The target is a CBM2 domain-containing protein from Actinomycetes, and the sequence here may be a single domain of it. The binding site lies across several beta strands and their adjoining loops, where three tryptophans sit among small and polar residues.

Target sequence: MTYAVAGQWPGGFQGDVRVTVTGAPVSGWTLRWTFGGGQQISQAWNGTHTQTGANVAVTNAAWNGTITPGTPVTVGFLASWTGGNPAPTAFTLNNLPCTIG

The starting design is a helical minibinder of 94 residues: SSFFAFDFDADSGNPREAFIRFLDDMAEQLRKMKADNAGSLTPDQKRDIETAEKALKTLKEVFKKYDPSGDTAFIKELRENMMEDFEELIAALQ

This is the structural model for those sequences.
């Protein structure tokens, strides 16, 4: 999977997350990470977000719940930042750790 | 996709104003799709469209106040990422 800041401006940014699988296809997914810089998501698309403190969960949208090898899924979001905007260092997909990059 | 037959050229003038126009056009297309398909949309699909509309409006309000005038690659990257993501949503409604 990859995480990128597509663009950043004072107090806000657009994030982009690309999820891939290398083994068996996934049907129904939740992607989770923890922000380290006080980032707060305001809107997410191609997935439904929830956030409790620093902890984010994104559940698949109605139309992208199946991820097959070679066909990545992308999630986008707008968020705020306060002190800095460090990238998350660990992600899980359905409670399994992701390889970043 | 036939619903996003919009060409955008960030280099044809003021890149910030062109990006705001892109955001307005995208939001209008989503509004029109929601209206045209109102009888067939599931609650989850309607919510996905409405969240996308709100994100476009939020980003428009940012760029009314923030001018990245020296960074056209920044605007292009934001536009391309949004188009890629929203094309997936639009394809699901066909």
């Amino acid at each position: 999977m990859t995480y990128a800041v597509a663009g950043q401006w004072p107090g806000g940014f657009q994030g982009d997350v690309r999820v891939t699988v290398t083994g068996a296809p996934v049907s129904g997914w939740t992607l989770r990470w923890t922000f380290g810089g006080g980032q707060q998501i305001s809107q997410a698309w191609n997935g439904t977000h929830t956030q409790t403190g620093a902890n984010v969960a994104v559940t698949n949208a109605a139309w992208n719940g199946t991820i097959t090898p070679g066909t990545p899924v992308t999630v986008g979001f707008l968020a705020s930042w306060t002190g800095g905007n460090p990238a998350p260092t660990a992600f899980t997909l359905n409670n399994l750790p992701c390889t970043i990059g | 996709s036939s619903f996003f037959a919009f060409d955008f050229d960030a280099d044809s003038g003021n890149p910030r104003e062109a990006f705001i126009r892109f955001l307005d056009d995208m939001a209008e297309q989503l509004r029109k799709m929601k209206a045209d398909n109102a009888g067939s949309l599931t609650p989850d699909q309607k919510r996905d469209i409405e969240t996308a509309e709100k994100a476009l409006k939020t980003l428009k309000e940012v760029f009314k106040k923030y001018d990245p005038s020296g960074d056209t690659a920044f605007i292009k990257e934001l536009r391309e990422n949004m188009m890629e993501d929203f094309e997936e949503l639009i394809a699901a409604l066909q």

All structures and binding outcomes described here are computed, not measured.

At the start, the binder's second helix runs past target residues T48, Q43, W45, L78 and W9, and the loop after it meets W9 and P10. Its third helix runs back from target A6, G7 and Q8, past W45, to W63. Each variant is compared with the working design, the best one so far.

What does A55I do in the binder's second helix? It is predicted to weaken binding greatly. Alanine fits against target Q43 and W45, whereas the isoleucine variant cannot be placed on the target with confidence. The space probably suits a methyl group but not a larger, branched side chain.

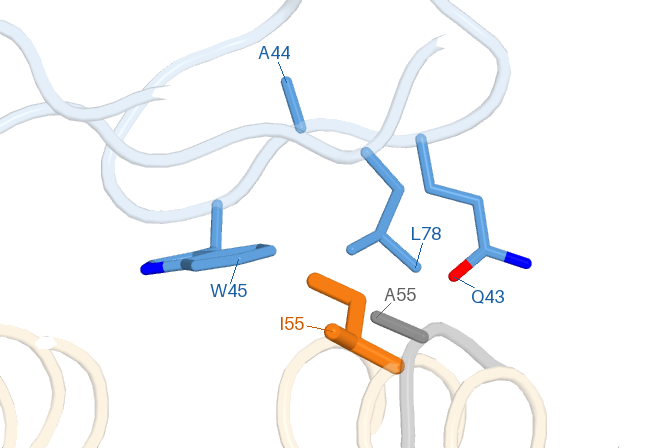
A55I beside target Q43, A44, W45 and L78, with the old side chain gray, the new one orange and target residues blue. These views use one predicted model apiece and draw its polar contacts as dashes; the text counts only contacts that most of the models share.

How does F74Y, in the third helix, fare? Predicted binding is much weaker. Phenylalanine rests on target G7 and Q8, and with tyrosine the complex has no reliable arrangement. The only addition is a hydroxyl, which may lack room or a hydrogen-bond partner.

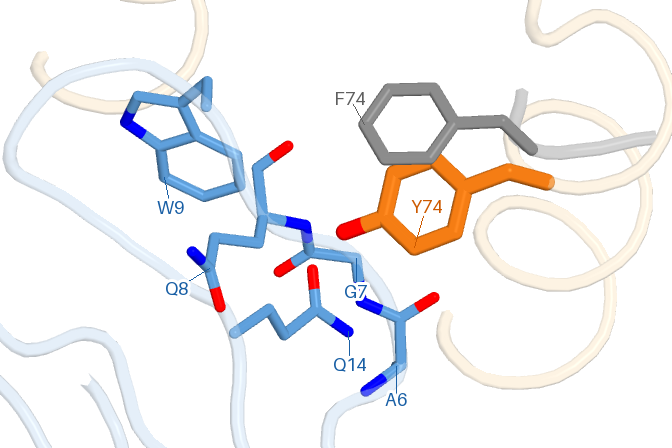
F74Y laid onto the earlier design's pose, with target A6, G7, Q8, W9 and Q14.

What about F74W at the same position? Predicted binding is essentially unchanged. Tryptophan keeps the contact with target G7 and trades Q8 for W9, while binder E77 loses touch with target A6. The gain and losses may cancel, and phenylalanine stays.

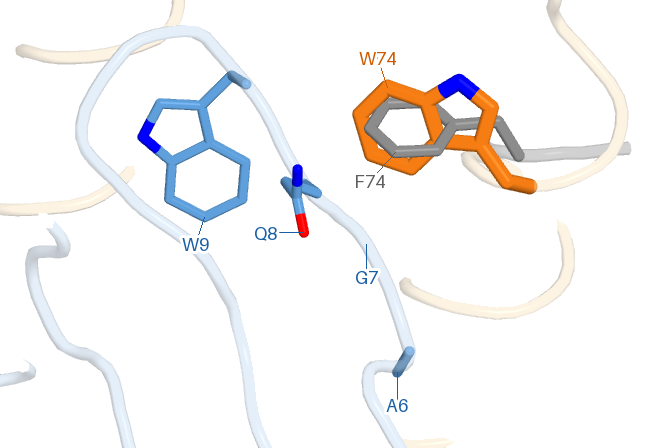
F74W with target A6, G7, Q8 and W9.

What follows from Y66K, in the loop between these helices? The edit is predicted to weaken binding. Tyrosine lies against target W9 and P10, but lysine finds no lasting contact. A flexible, charged chain is probably a poor substitute for a flat ring against tryptophan and proline.

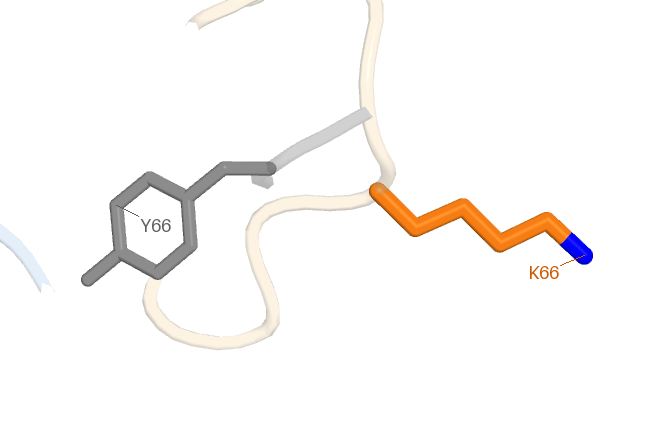
Y66K, with the old binder laid onto the new pose.

How does E88N, late in the third helix, affect the design? It is predicted to strengthen binding. Both glutamate and asparagine lie against target W63, and binder F74 loses its contact with target Q8, so the contacts do not explain the gain. A shorter, neutral side chain may be easier to hold beside an aromatic ring. E88N joins the working design.

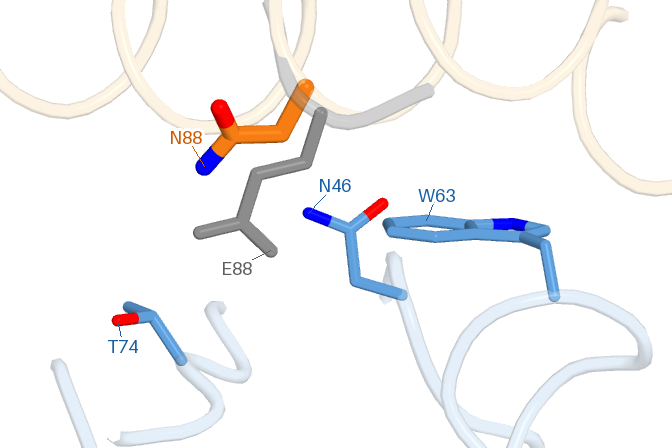
E88N with target N46, W63 and T74.

What happens when N81F puts a ring midway along the third helix? Predicted binding weakens. Asparagine only grazes target A6 and Q14, while phenylalanine presses on A6 and D16. Binder M82 also gains target Q14, and binder A55 loses target Q43. Covering the charged D16 with a nonpolar ring may cost more than the packing returns.

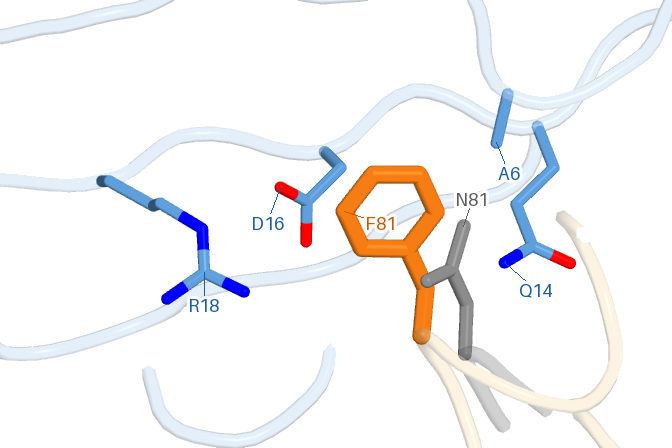
N81F with target A6, Q14, D16 and R18.

Does V62I, one extra carbon in the second helix, matter? It is predicted to weaken binding. Either side chain touches target W9, but binder A55 loses target Q43, and binder L78 loses target A6 and G7. The added bulk seems to shift the fit of both helices.

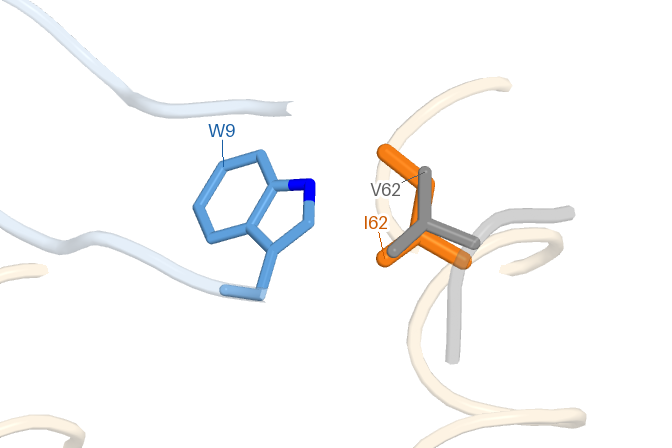
V62I with target W9.

What comes of D85S in the third helix? Predicted binding stays about level. Aspartate rests on target W45 and hydrogen-bonds to it, but sits near the like charge of target D16. Serine gives up the packing and the charge, keeps the W45 bond and a backbone bond to target N46, and adds another bond to N46. Binder F74 and N81 gain contacts while E77 loses one. These changes may offset each other, and aspartate is kept.

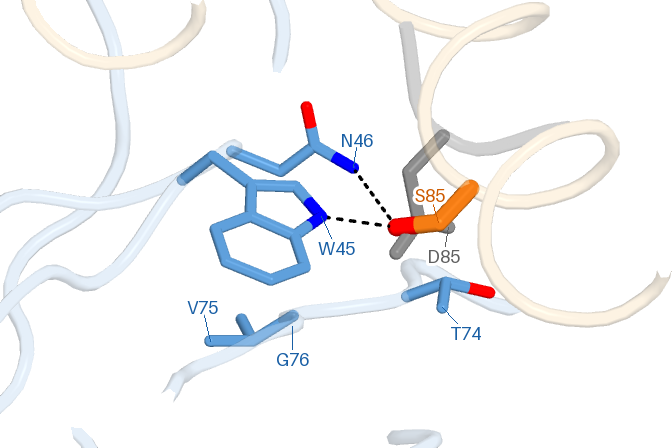
D85S with target W45, N46, T74, V75 and G76.

And E84G, one position earlier? This edit is predicted to weaken binding. Glutamate forms a salt bridge with target R18, whereas glycine holds no stable contact. Binder F74 and N81 pick up contacts, but binder L78 loses target W9. The missing charge pair is a likely cause, and glycine also tends to destabilize helices.

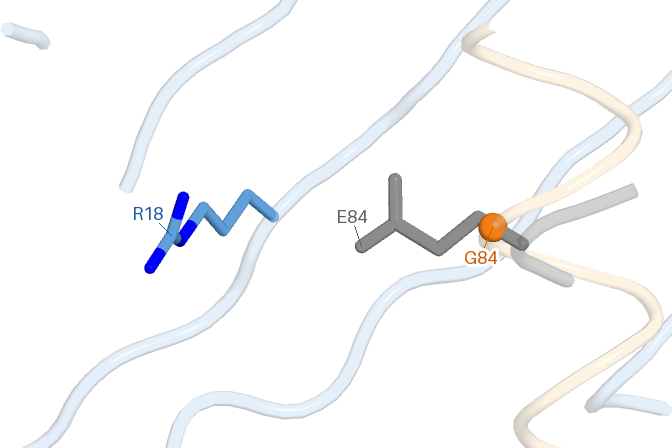
E84G with target R18.

What is the effect of R47P, early in the second helix? Binding is predicted to weaken. Arginine, hydrogen-bonded to target T48 at the start, only brushes it in the working design. Proline makes no consistent contact, though binder N81 gains target D16. So little is lost directly that the cause may lie in the helix's stability or the missing charge.

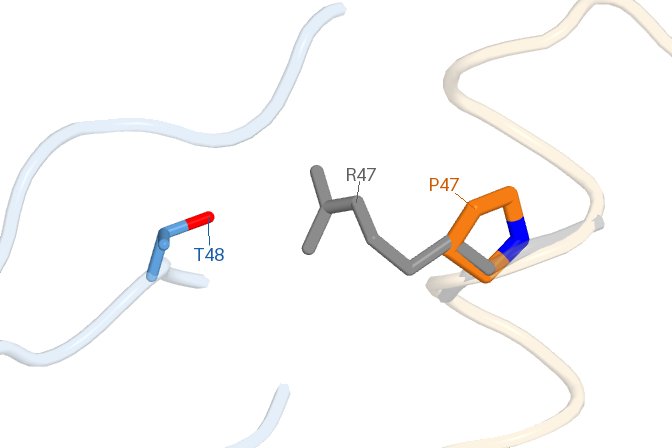
R47P with target T48.

How does the loop respond to Y66V? The edit is predicted to weaken binding sharply. Valine still reaches target W9 but, unlike tyrosine, misses P10. Binder D48 gains a hydrogen bond to the backbone of target A62, and binder T58 takes over from A55 in packing against target Q43. Binder E77 and L78 both lose target A6. Together with Y66K, this suggests that the ring helps seat the binder.

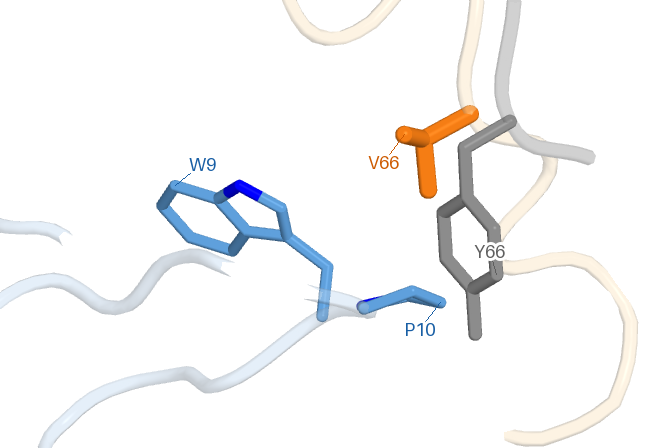
Y66V with target W9 and P10.

Where does E77F, in the third helix, lead? Predicted binding weakens greatly. Glutamate leans on target A6, but the variant has no dependable placement from which to read new contacts. A rigid ring may be too bulky this close to the target's strand.

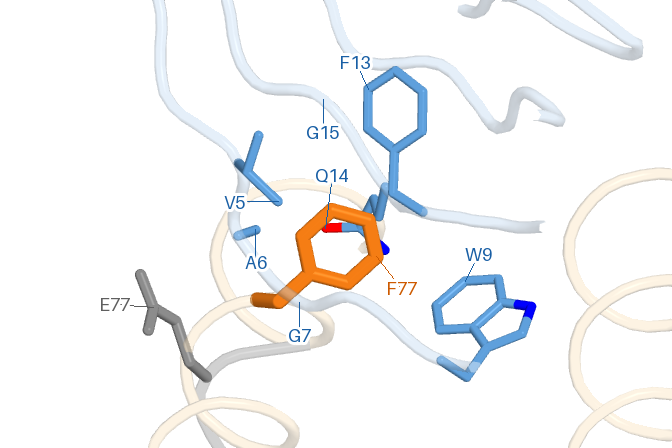
E77F laid onto the earlier design's pose, with target V5, A6, G7, W9, F13, Q14 and G15.

What does L89S do near the end of that helix? It is predicted to weaken binding. Serine touches target W63 as leucine does, but binder N88 no longer reaches it. Binder F74 and N81 gain contacts farther away, which apparently cannot replace leucine's broad nonpolar surface against the tryptophan.

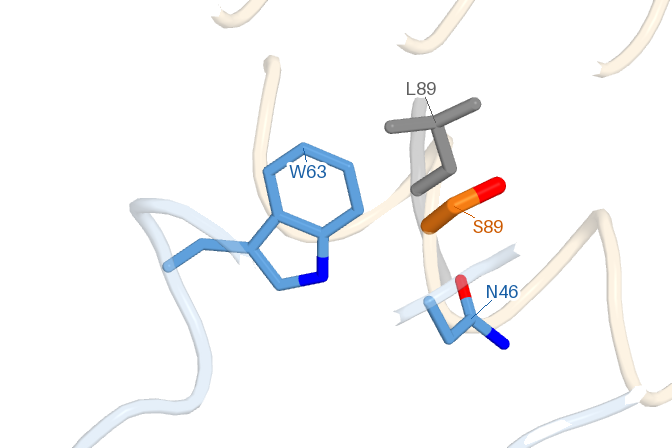
L89S with target N46 and W63.

What about A92K, one turn farther along? Predicted binding is far weaker. Alanine and lysine both contact target W63, and binder L78 loses target W9 at the other end of the site. The contacts hardly account for so large an effect, but a long, charged side chain may fit poorly where a methyl group meets the ring.

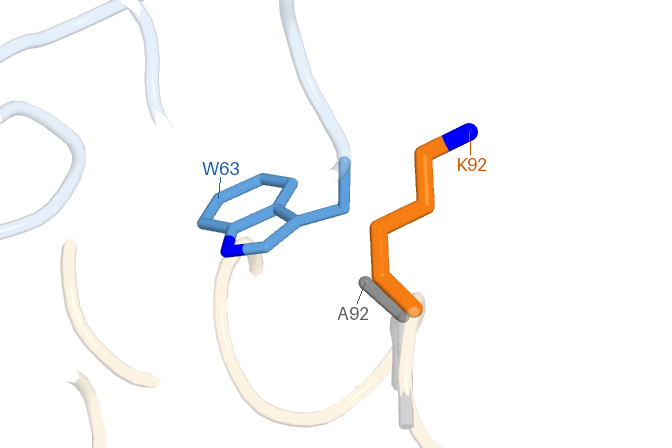
A92K with target W63.

How does R47V fare in the second helix? It is predicted to weaken binding. Arginine's faint contact with target T48 disappears, valine finds no steady partner, and binder L78 loses target W9. Valine and proline both remove a positive charge and suit a helix less well than arginine, so either property could explain the two results.

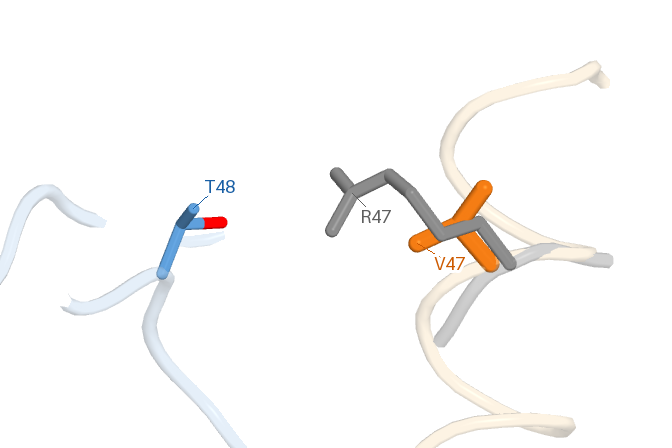
R47V with target T48.

What happens with E77S in the third helix? The edit is predicted to strengthen binding. Where glutamate simply rests against target A6, serine hydrogen-bonds to its backbone. Binder L78 adds a backbone hydrogen bond to target Q14, and binder N81 settles against target A6 and D16. A small polar residue probably lets the helix sit closer, which also fits the result with bulky phenylalanine. The working design now carries E77S and E88N.

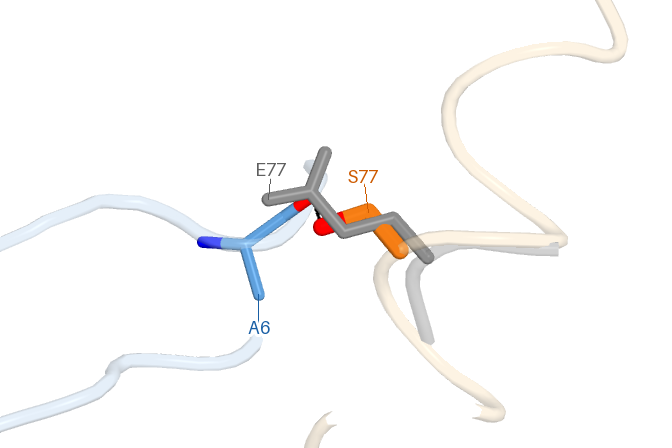
E77S with target A6.

What does F74W do now that serine sits a turn away? It is predicted to weaken binding. Phenylalanine touches target G7, and tryptophan reaches both G7 and W9, but binder F63 loses its own contact with W9. The same edit is neutral in the starting design, so the present fit may leave less room for the larger ring.

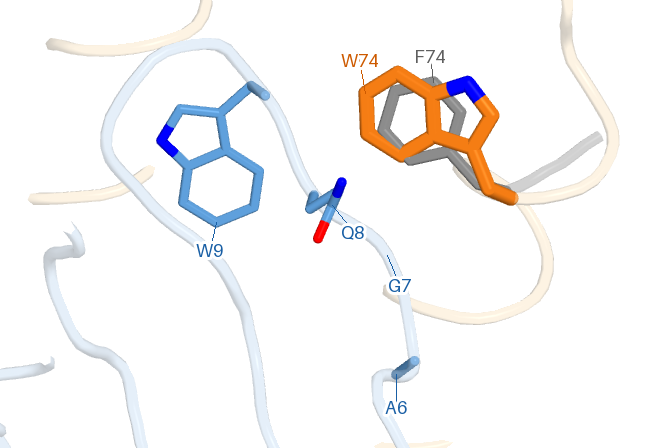
F74W beside target A6, G7, Q8 and W9.

How does L78F, in the binder's third helix, turn out? Predicted binding weakens severely. Leucine nestles among target A6, G7, W9 and Q14, with a backbone hydrogen bond to Q14. Phenylalanine still touches G7, W9 and Q14 but loses A6 and the bond. Both are hydrophobic, so shape is the likely difference.

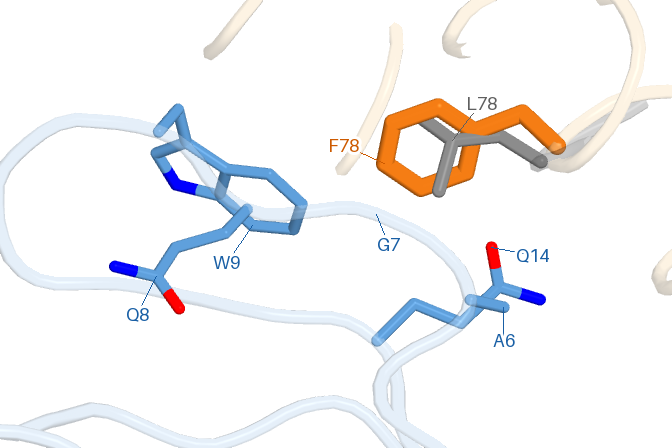
L78F with target A6, G7, Q8, W9 and Q14.

What is the result of T51A in the second helix? Predicted binding is about the same. Threonine only skims target Q43 and A44, and alanine skims A44 alone. Binder D48 gains a contact with target A61 and a hydrogen bond to the backbone of target A62, without clear benefit. Threonine is retained.

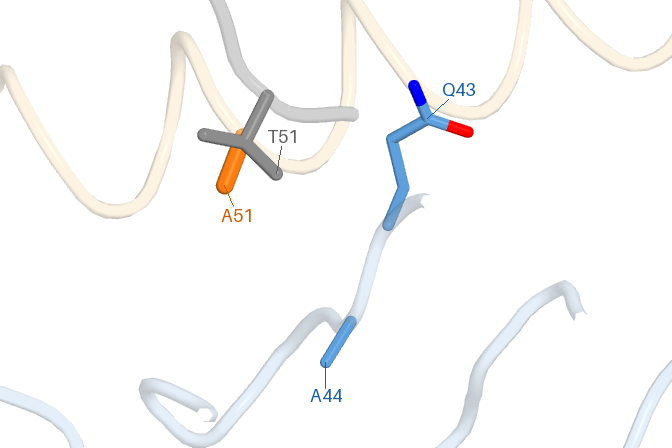
T51A with target Q43 and A44.

The best design overall carries E77S and E88N. Its interface is modelled with confidence, and it is predicted to bind far more strongly than the starting design.

Final sequence: SSFFAFDFDADSGNPREAFIRFLDDMAEQLRKMKADNAGSLTPDQKRDIETAEKALKTLKEVFKKYDPSGDTAFIKSLRENMMEDFENLIAALQ

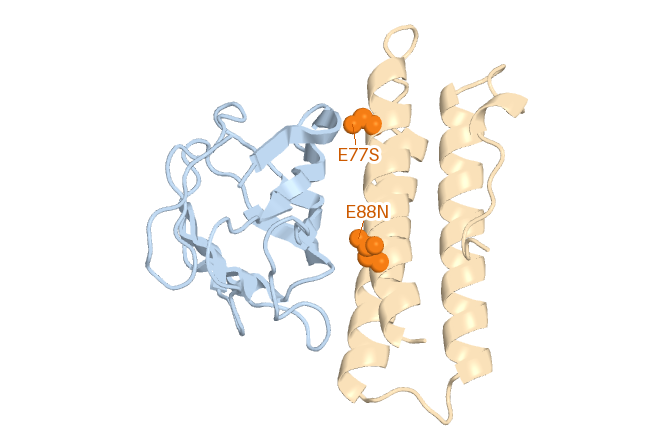
The final complex, with the target pale blue, the binder pale orange and the side chains that differ from the start as orange spheres.

For this target, the predictions favor close, largely nonpolar cover for the three tryptophans. Target W9 is met by binder L59, V62, F63, Y66 and L78, target W45 by binder A55, M82, D85 and F86, and target W63 by binder N88, L89 and A92. Among the residues tried, the binder does best with alanine at 55 and 92, valine at 62, an aromatic ring at 66, and leucine at 78 and 89. Phenylalanine is the safest choice at 74. The roles of binder L59, F63, M82 and F86 rest on modelled contacts alone.

Around that core, the predictions favor a small hydrogen-bonding residue at binder position 77 for the backbone of target A6, an acidic residue at 84 for target R18, and a neutral amide at 88 beside target W63. Binder position 85 accepts aspartate or serine, both of which hydrogen-bond to target W45, and position 51 accepts threonine or alanine.

The predictions disfavor extra bulk at binder positions 55, 62, 77, 78, 81 and 92, tyrosine at 74, and poor helix formers in place of the charged residues at 47 and 84. Several variants gain contacts yet have weaker predicted binding, so an edit is best judged by how the whole interface fits afterward.